Engineer: A tyrosine sits in the middle of this site on the ribonuclease VapC from Bacteroidota, with charged helical residues on one side and leucines and a strand on the other.

The target sequence is: MVMLDTSIFIEYLRASNKTRTALYKLADTPLSLSSVTYYELLMGATNDLKKRDVYLLTQLLTILPFNDAVAEKASEIFHTLKQENKLIEFRDIFIAATAITHKTPLKTLNVKHFKRIKELILV

The starting nanobody is: EVQLVESGGGLVKPGGSLRLSCAASGFTLSNHNSFWFRQAPGKEREFVSAIIRSGKTYYADSVKGRFTISRDNAKNSLYLQMNSLRAEDTAVYYCVTRLSINGYSNAYWGQGTLVTVSS

Structure prediction before any mutation:
Amino acid sequence: MVMLDTSIFIEYLRASNKTRTALYKLADTPLSLSSVTYYELLMGATNDLKKRDVYLLTQLLTILPFNDAVAEKASEIFHTLKQENKLIEFRDIFIAATAITHKTPLKTLNVKHFKRIKELILV
Amino acid sequence: EVQLVESGGGLVKPGGSLRLSCAASGFTLSNHNSFWFRQAPGKEREFVSAIIRSGKTYYADSVKGRFTISRDNAKNSLYLQMNSLRAEDTAVYYCVTRLSINGYSNAYWGQGTLVTVSS
């Protein structure tokens, strides 16, 4: 199973040629997203058509929860990155913590940001 | 045990109507987002309609104005009213609900009910 961050879904939603997107190339792989990514997709969906597209796009995917174990991992990642002066956006920390806690690799277009997190397996 | 059982499929002439039902058990339907999907022979499954927790509804463009999704919370059931049926509506129709088991949110599918639109 591979977890996708928000960037993978946004690339697909904006593309005129869906066959060139990372999501399309992963079509035969079991896929998941964090509840944080799910929130971000719905937040960015400013009309009913876009909301419909988000529900349609995510209907076959596993949504991984942000629970207490994920929150603890996110705090650890935050403190490590802050100590190293390598902080990234807090929502990306939450996504990474979800992937690590649920033991899934992450696929993202923002590889530079996520590479800072040693425990995270990028694919 | 989570179950979704569809019924109401059958043979109908173009221009006719059918009402599909989906009885849910093992969970409260209104607490979850629910969907109708369909699959025509030789085609991929396609979205038909959704009803989300708030009760707001969404439709594929091909069925908008002809199909109505609803739910009855007292009967814990999902419905699809299909009017002005066309040959291209011929498919197996699936009831789908997104729910969490052991913290993981997944889509759960019924076994489907066949709708055939033919003269």
């Amino acid at each position: 199973m591979v977890m996708l961050d928000t960037s993978i879904f946004i690339e697909y939603l904006r593309a005129s040629n869906k066959t060139r997107t990372a999501l399309y190339k992963l079509a035969d792989t079991p896929l998941s997203l964090s509840s944080v990514t799910y929130y971000e997709l719905l937040m960015g969906a400013t009309n009913d058509l876009k909301k419909r597209d988000v529900y349609l796009l995510t209907q076959l995917l596993t949504i991984l929860p942000f629970n207490d174990a994920v929150a603890e991992k996110a705090s650890e990642i935050f403190h490590t990155l802050k100590q190293e002066n390598k902080l990234i956006e807090f929502r990306d920390i939450f996504i990474a913590a979800t992937a690590i806690t649920h033991k899934t690799p992450l696929k993202t277009l923002n590889v530079k940001h996520f590479k800072r997190i040693k425990e995270l397996i990028l694919v | 045990e989570v179950q979704l059982v569809e019924s109401g499929g059958g043979l109908v002439k173009p221009g006719g109507s059918l009402r599909l039902s989906c009885a849910a058990s093992g969970f409260t339907l209104s607490n979850h987002n629910s969907f109708w999907f369909r699959q025509a022979p030789g085609k991929e499954r396609e979205f038909v309609s959704a009803i989300i927790r708030s009760g707001k509804t969404y439709y594929a463009d091909s069925v908008k104005g002809r199909f109505t999704i609803s739910r009855d919370n007292a009967k814990n059931s999902l419905y699809l009213q299909m009017n002005s049926l066309r040959a291209e509506d011929t498919a197996v129709y699936y009831c789908v609900t997104r729910l969490s088991i052991n913290g993981y949110s997944n889509a759960y599918w019924g076994q489907g009910t066949l709708v055939t639109v033919s003269s």

How do they meet?

Analyst: Every structure and outcome here is computed, and none is measured. Numbering is sequential along each chain, without an antibody scheme. That tyrosine, target Y55, lies against the binder's CDR2 loop. Binder framework aromatics cover target L56 and L60, while CDR3 runs along the target strand from T62 to L64. Each trial is compared with the reference, the best design so far.

Engineer: Trial 1 makes the binder replacements I52→D and S105→M. How does it fare?

Analyst: It ranks far lower, with no reliable placement on the target. In the reference, binder I52 rests against target Y55, and binder S105 forms a backbone-to-backbone hydrogen bond with target I63. Methionine could keep that bond, so a charge against the aromatic ring is the likelier problem, though neither replacement is isolated.

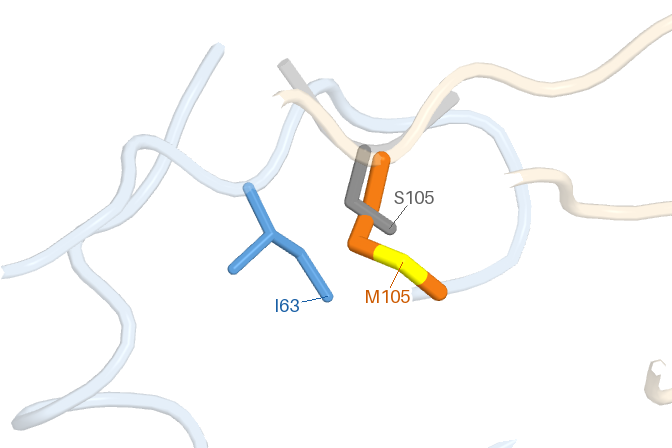
Binder S105→M beside target I63, with the old side chain gray, the new one orange and the target blue. Dashes in these pictures mark polar contacts in a single prediction; the description keeps to bonds found in a majority of the models.

Engineer: What about K56→A, R98→I and N106→R in trial 2?

Analyst: The set is computed to be strongly unfavorable, and the binding geometry becomes uncertain. Alanine cannot keep binder K56's salt bridge to target D48, nor isoleucine binder R98's hydrogen bonds to the target backbone at T58, Q59 and L61. Arginine may also be too long to copy binder N106's hydrogen bond to target T62.

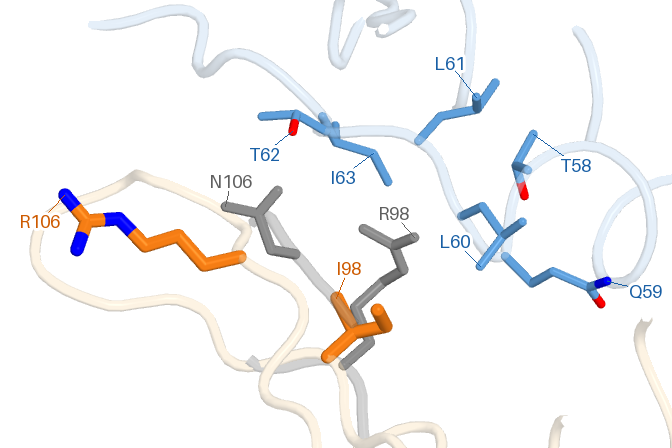
Binder R98→I and N106→R with target T58 through I63.

Engineer: Trial 3 combines I52→L, Y58→Q and Y104→R. What happens?

Analyst: It ranks far lower, and no dependable complex emerges. Binder Y58 ordinarily lies across target D48, K51, R52 and Y55, while binder Y104 covers target T62 and L64. Flexible polar side chains may replace those rings poorly, and leucine also changes the shape offered to target Y55.

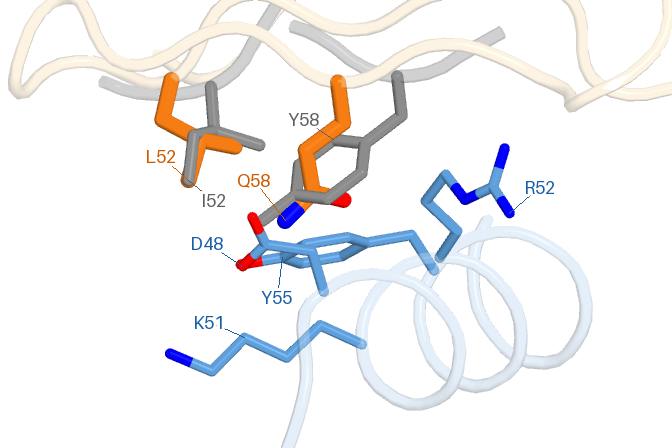
Binder Y58→Q and I52→L with target D48, K51, R52 and Y55.

Engineer: And trial 4, with N33→D, R98→F and Y104→V?

Analyst: This is computed to be very unfavorable, leaving the binder's position unresolved. In the reference, binder N33 only grazes target Y38 and Y55. Phenylalanine lacks binder R98's hydrogen-bond donors, and valine cannot make binder Y104's hydrogen bond to target H102. Any of the three could contribute.

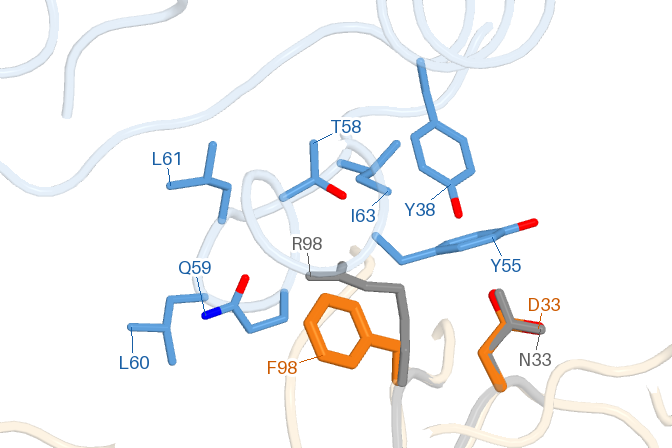
Binder R98→F and N33→D, laid onto the earlier pose, near target Y38, Y55, Q59 and I63.

Engineer: Trial 5 has I52→V, Y58→T and Y59→I. Where does it rank?

Analyst: Far lower, without a trustworthy arrangement. Smaller side chains at binder 52 and 58 probably cover less of the helix around target Y55. Binder Y59 bonds to target R52 through its backbone, which isoleucine could in principle still do.

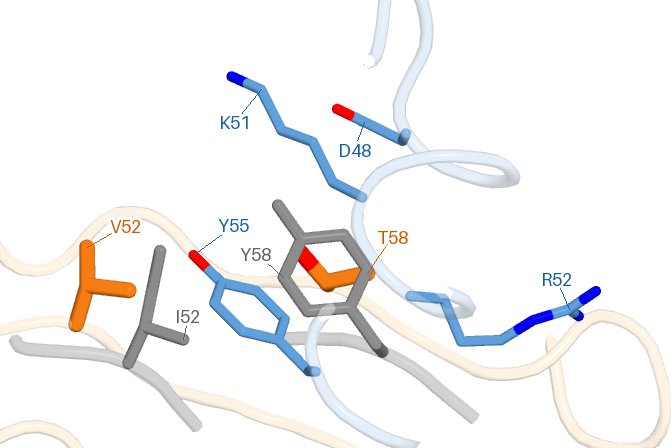
Binder Y58→T and I52→V with target D48, K51, R52 and Y55.

Engineer: How do K56→S, Y58→R and Y59→F do in trial 6?

Analyst: Together they are computed to be strongly unfavorable. The new contacts cannot be assigned, but serine gives up the charge that pairs with target D48, and arginine at binder 58 may be repelled by target K51 and R52.

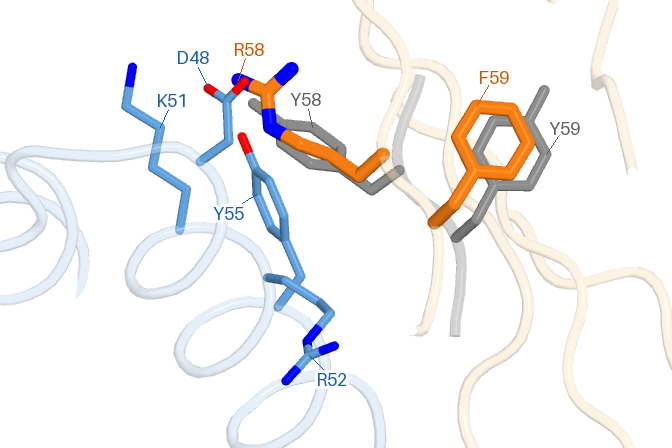
Binder Y58→R and Y59→F with target D48, K51, R52 and Y55.

Engineer: Trial 7 pairs Y58→W with G103→M. What is the result?

Analyst: The pair ranks far lower and has no settled placement. Tryptophan keeps binder 58 aromatic but enlarges it, and methionine adds a side chain where binder G103 just brushes target I63 and P65. Crowding or lost glycine flexibility could be responsible.

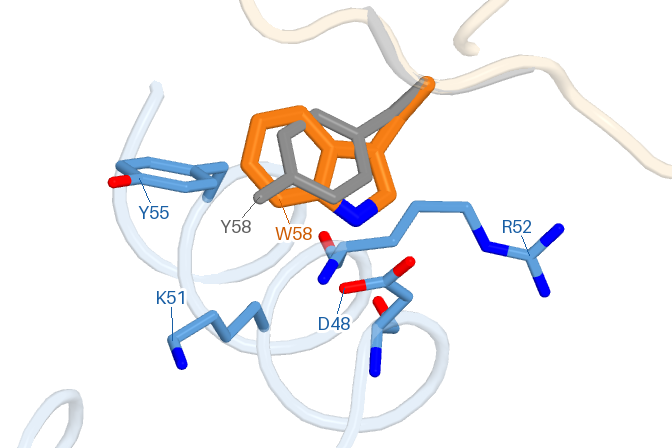
Binder Y58→W, laid onto the earlier pose, with target D48, K51, R52 and Y55.

Engineer: What about N102→D and Y104→I in trial 8?

Analyst: This ranks higher and becomes the reference, carrying both forward. Binder I104 keeps the contact with target L64 but gives up tyrosine's contact with target T62 and hydrogen bond to target H102. Binder R98 gains packing against target Q59, while binder 102 makes no lasting contact before or after. An aliphatic side chain may suit the target's leucine, though the credit cannot be divided.

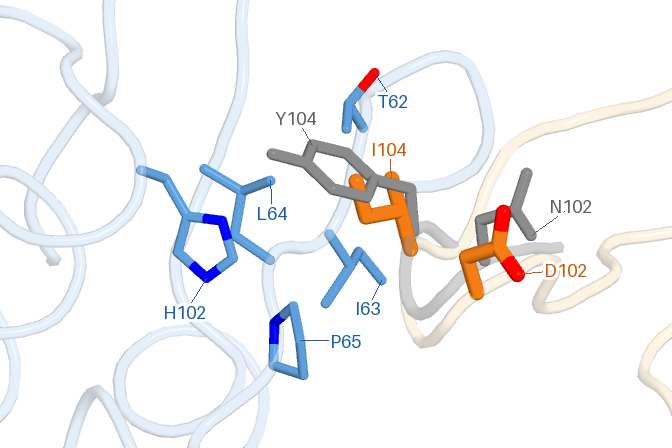
Binder Y104→I and N102→D with target T62 through P65 and H102.

Engineer: Trial 9 brings F35→Y, I104→F and N106→L. How does it compare?

Analyst: It is computed to be very unfavorable, and the complex is poorly defined. Leucine cannot supply binder N106's side-chain hydrogen bonding at target T62. The added hydroxyl near target Q59, which binder F35 touches, or the ring near target L64 might also fit badly.

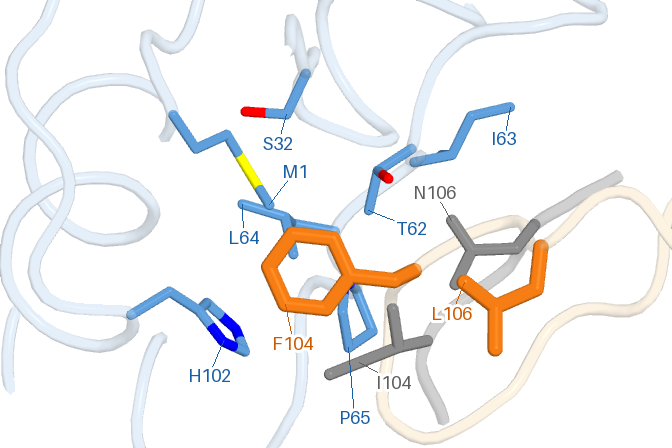
Binder I104→F and N106→L, laid onto the earlier pose, near target T62, L64 and H102.

Engineer: And L29→I, Y59→R and R98→H in trial 10?

Analyst: They are computed to be favorable, and all three enter the reference. Like the arginine, binder H98 lies against target Q59 and I63 and bonds to the Q59 backbone, though the bond to target L61 goes. Binder R59 keeps its backbone bond to target R52, and binder 29 still has no stable contact. Elsewhere, binder N33 gains a hydrogen bond to target Q59, and binder F37 trades target Q59 for L60. A better fit around that glutamine may explain the gain.

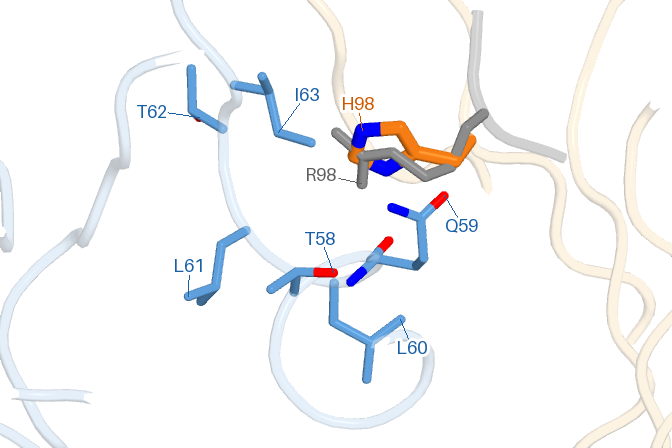
Binder R98→H with target T58 through I63.

Engineer: Trial 11 makes N33→S, I52→L and S105→K. What follows?

Analyst: A far lower rank, with no credible placement. Serine may be too short for binder N33's bond to target Q59, leucine reshapes the contact with target Y55, and lysine adds bulk and charge beside the backbone pairing with target I63.

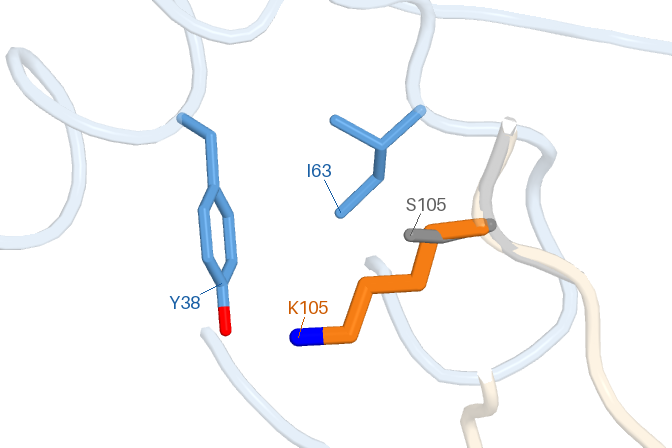
Binder S105→K with target Y38 and I63.

Engineer: How does trial 12 fare, with I52→F, K56→Y and G103→W?

Analyst: It ranks far lower, and the binder shifts. Binder F52 leaves target Y55 for D28, T29 and P30, and binder Y56 meets target P30 with the salt bridge gone. Binder W103 nestles among target Y12, L23, A27, L31, L57 and L61, with a backbone hydrogen bond to Y12. Binder N33, F47 and Y58 lose their respective links to target Q59, R52 and D48. The new hydrophobic contacts apparently do not repay those losses.

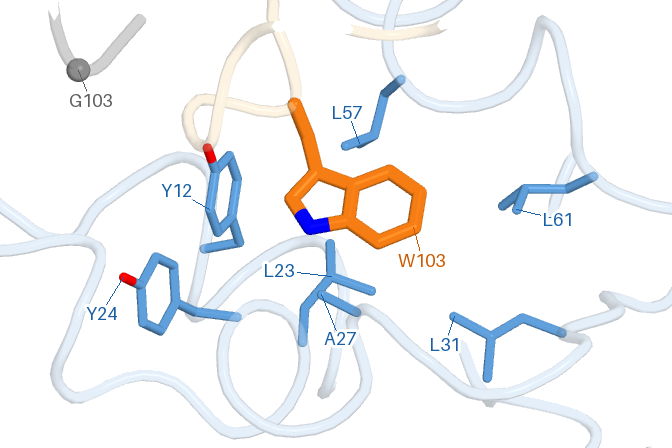
Binder G103→W, with the old binder laid onto the new pose, near target Y12, L23, L31, L57 and L61.

Engineer: Trial 13 combines F35→L, K56→V and G103→R. What happens?

Analyst: The combination is computed to be strongly unfavorable, and its geometry is indeterminate. Valine cannot form the salt bridge to target D48, arginine puts a long charged chain in place of glycine, and leucine trims the side chain facing target Q59. Their effects are not separated here.

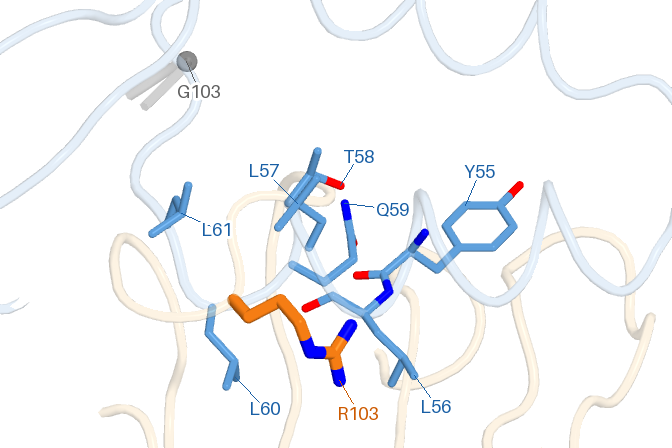
Binder G103→R, laid onto the earlier pose, with target Y55 through L61.

Engineer: What about Y58→A, H98→W and S105→K in trial 14?

Analyst: That design ranks far lower and cannot be positioned reliably. Alanine removes binder Y58's broad cover of the target helix. Tryptophan may overfill histidine's place beside target Q59, and lysine may disturb the pairing with target I63.

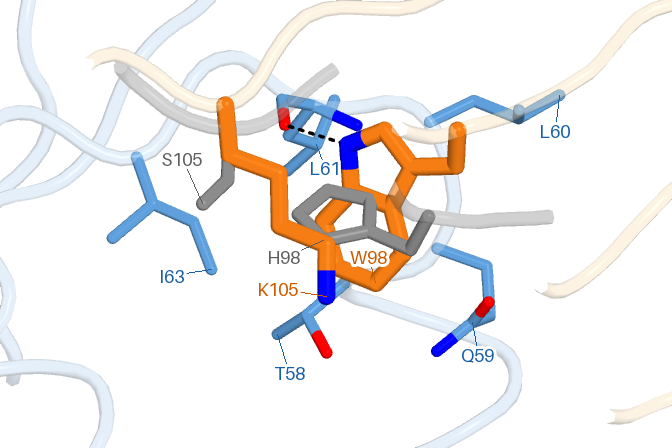
Binder H98→W and S105→K with target T58 through L61 and I63.

Engineer: Trial 15 has H32→Y, F35→L and L99→V. Where does it rank?

Analyst: Higher, so all three join the reference. Binder L35 touches target Q59 as phenylalanine does, while binder 32 and 99 have no persistent target contact in either form. Binder N33 now also leans against target Q59, and binder H98's hydrogen bond moves from the target's Q59 backbone to that of L61. Since F35→L also appears in trial 13, its companions there are the likelier cause of that drop.

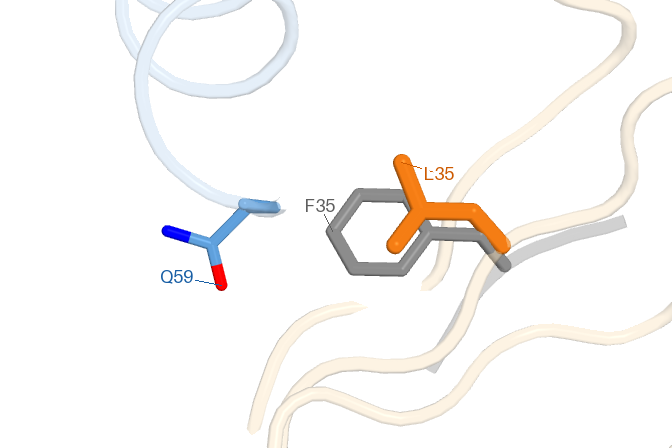
Binder F35→L with target Q59.

Engineer: Trial 16 pairs N33→T with I104→V. What is the result?

Analyst: It is computed to be unfavorable, so the reference stands. Binder T33 still touches target Q59 but loses the hydrogen bond, while binder V104 keeps target L64 and adds P65. The missing bond is a plausible cause, although the smaller valine may contribute.

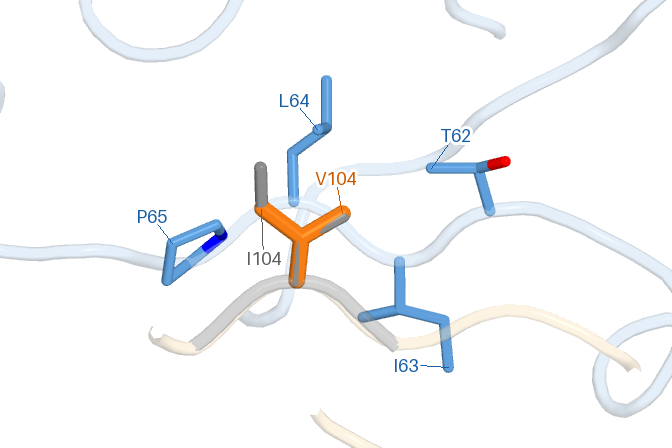
Binder I104→V with target T62 through P65.

Engineer: Which design is best overall?

Analyst: The one from trial 15, which ranks far higher than the start. It carries L29→I, H32→Y, F35→L, Y59→R, R98→H, L99→V, N102→D and Y104→I.

Its sequence is: EVQLVESGGGLVKPGGSLRLSCAASGFTISNYNSLWFRQAPGKEREFVSAIIRSGKTYRADSVKGRFTISRDNAKNSLYLQMNSLRAEDTAVYYCVTHVSIDGISNAYWGQGTLVTVSS

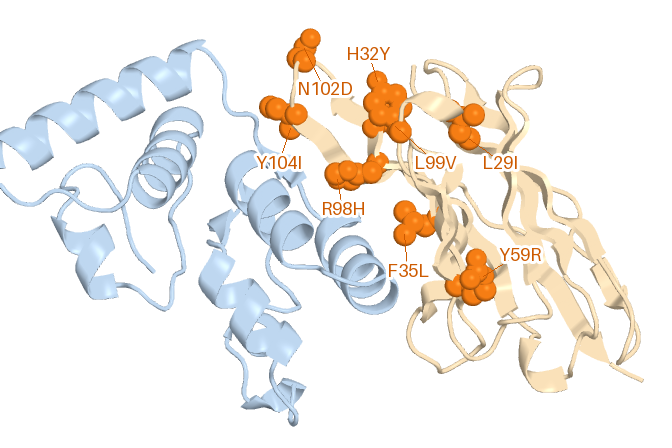
The final complex, with the target pale blue, the binder pale orange and side chains that differ from the start as orange spheres.

Engineer: So what does this target want from a binder?

Analyst: Along the helix, the predictions favor binder I52 and Y58 against target Y55, flanked by complementary charges: binder K56 for target D48, and binder D61 for target R52. Binder aromatics F47, F37 and W109 cover target L56 and L60. Around target Q59, they favor hydrogen-bonding N33, aliphatic L35 and compact, polar H98 on the binder. Along the strand, binder I104 meets target L64, binder S105 pairs backbones with target I63, and binder N106 bonds to target T62.

They disfavor designs that replace binder I52, K56 or Y58, enlarge G103 or S105, or remove hydrogen bonding at N33 or N106. Every replacement comes with others, so each of these preferences remains an inference.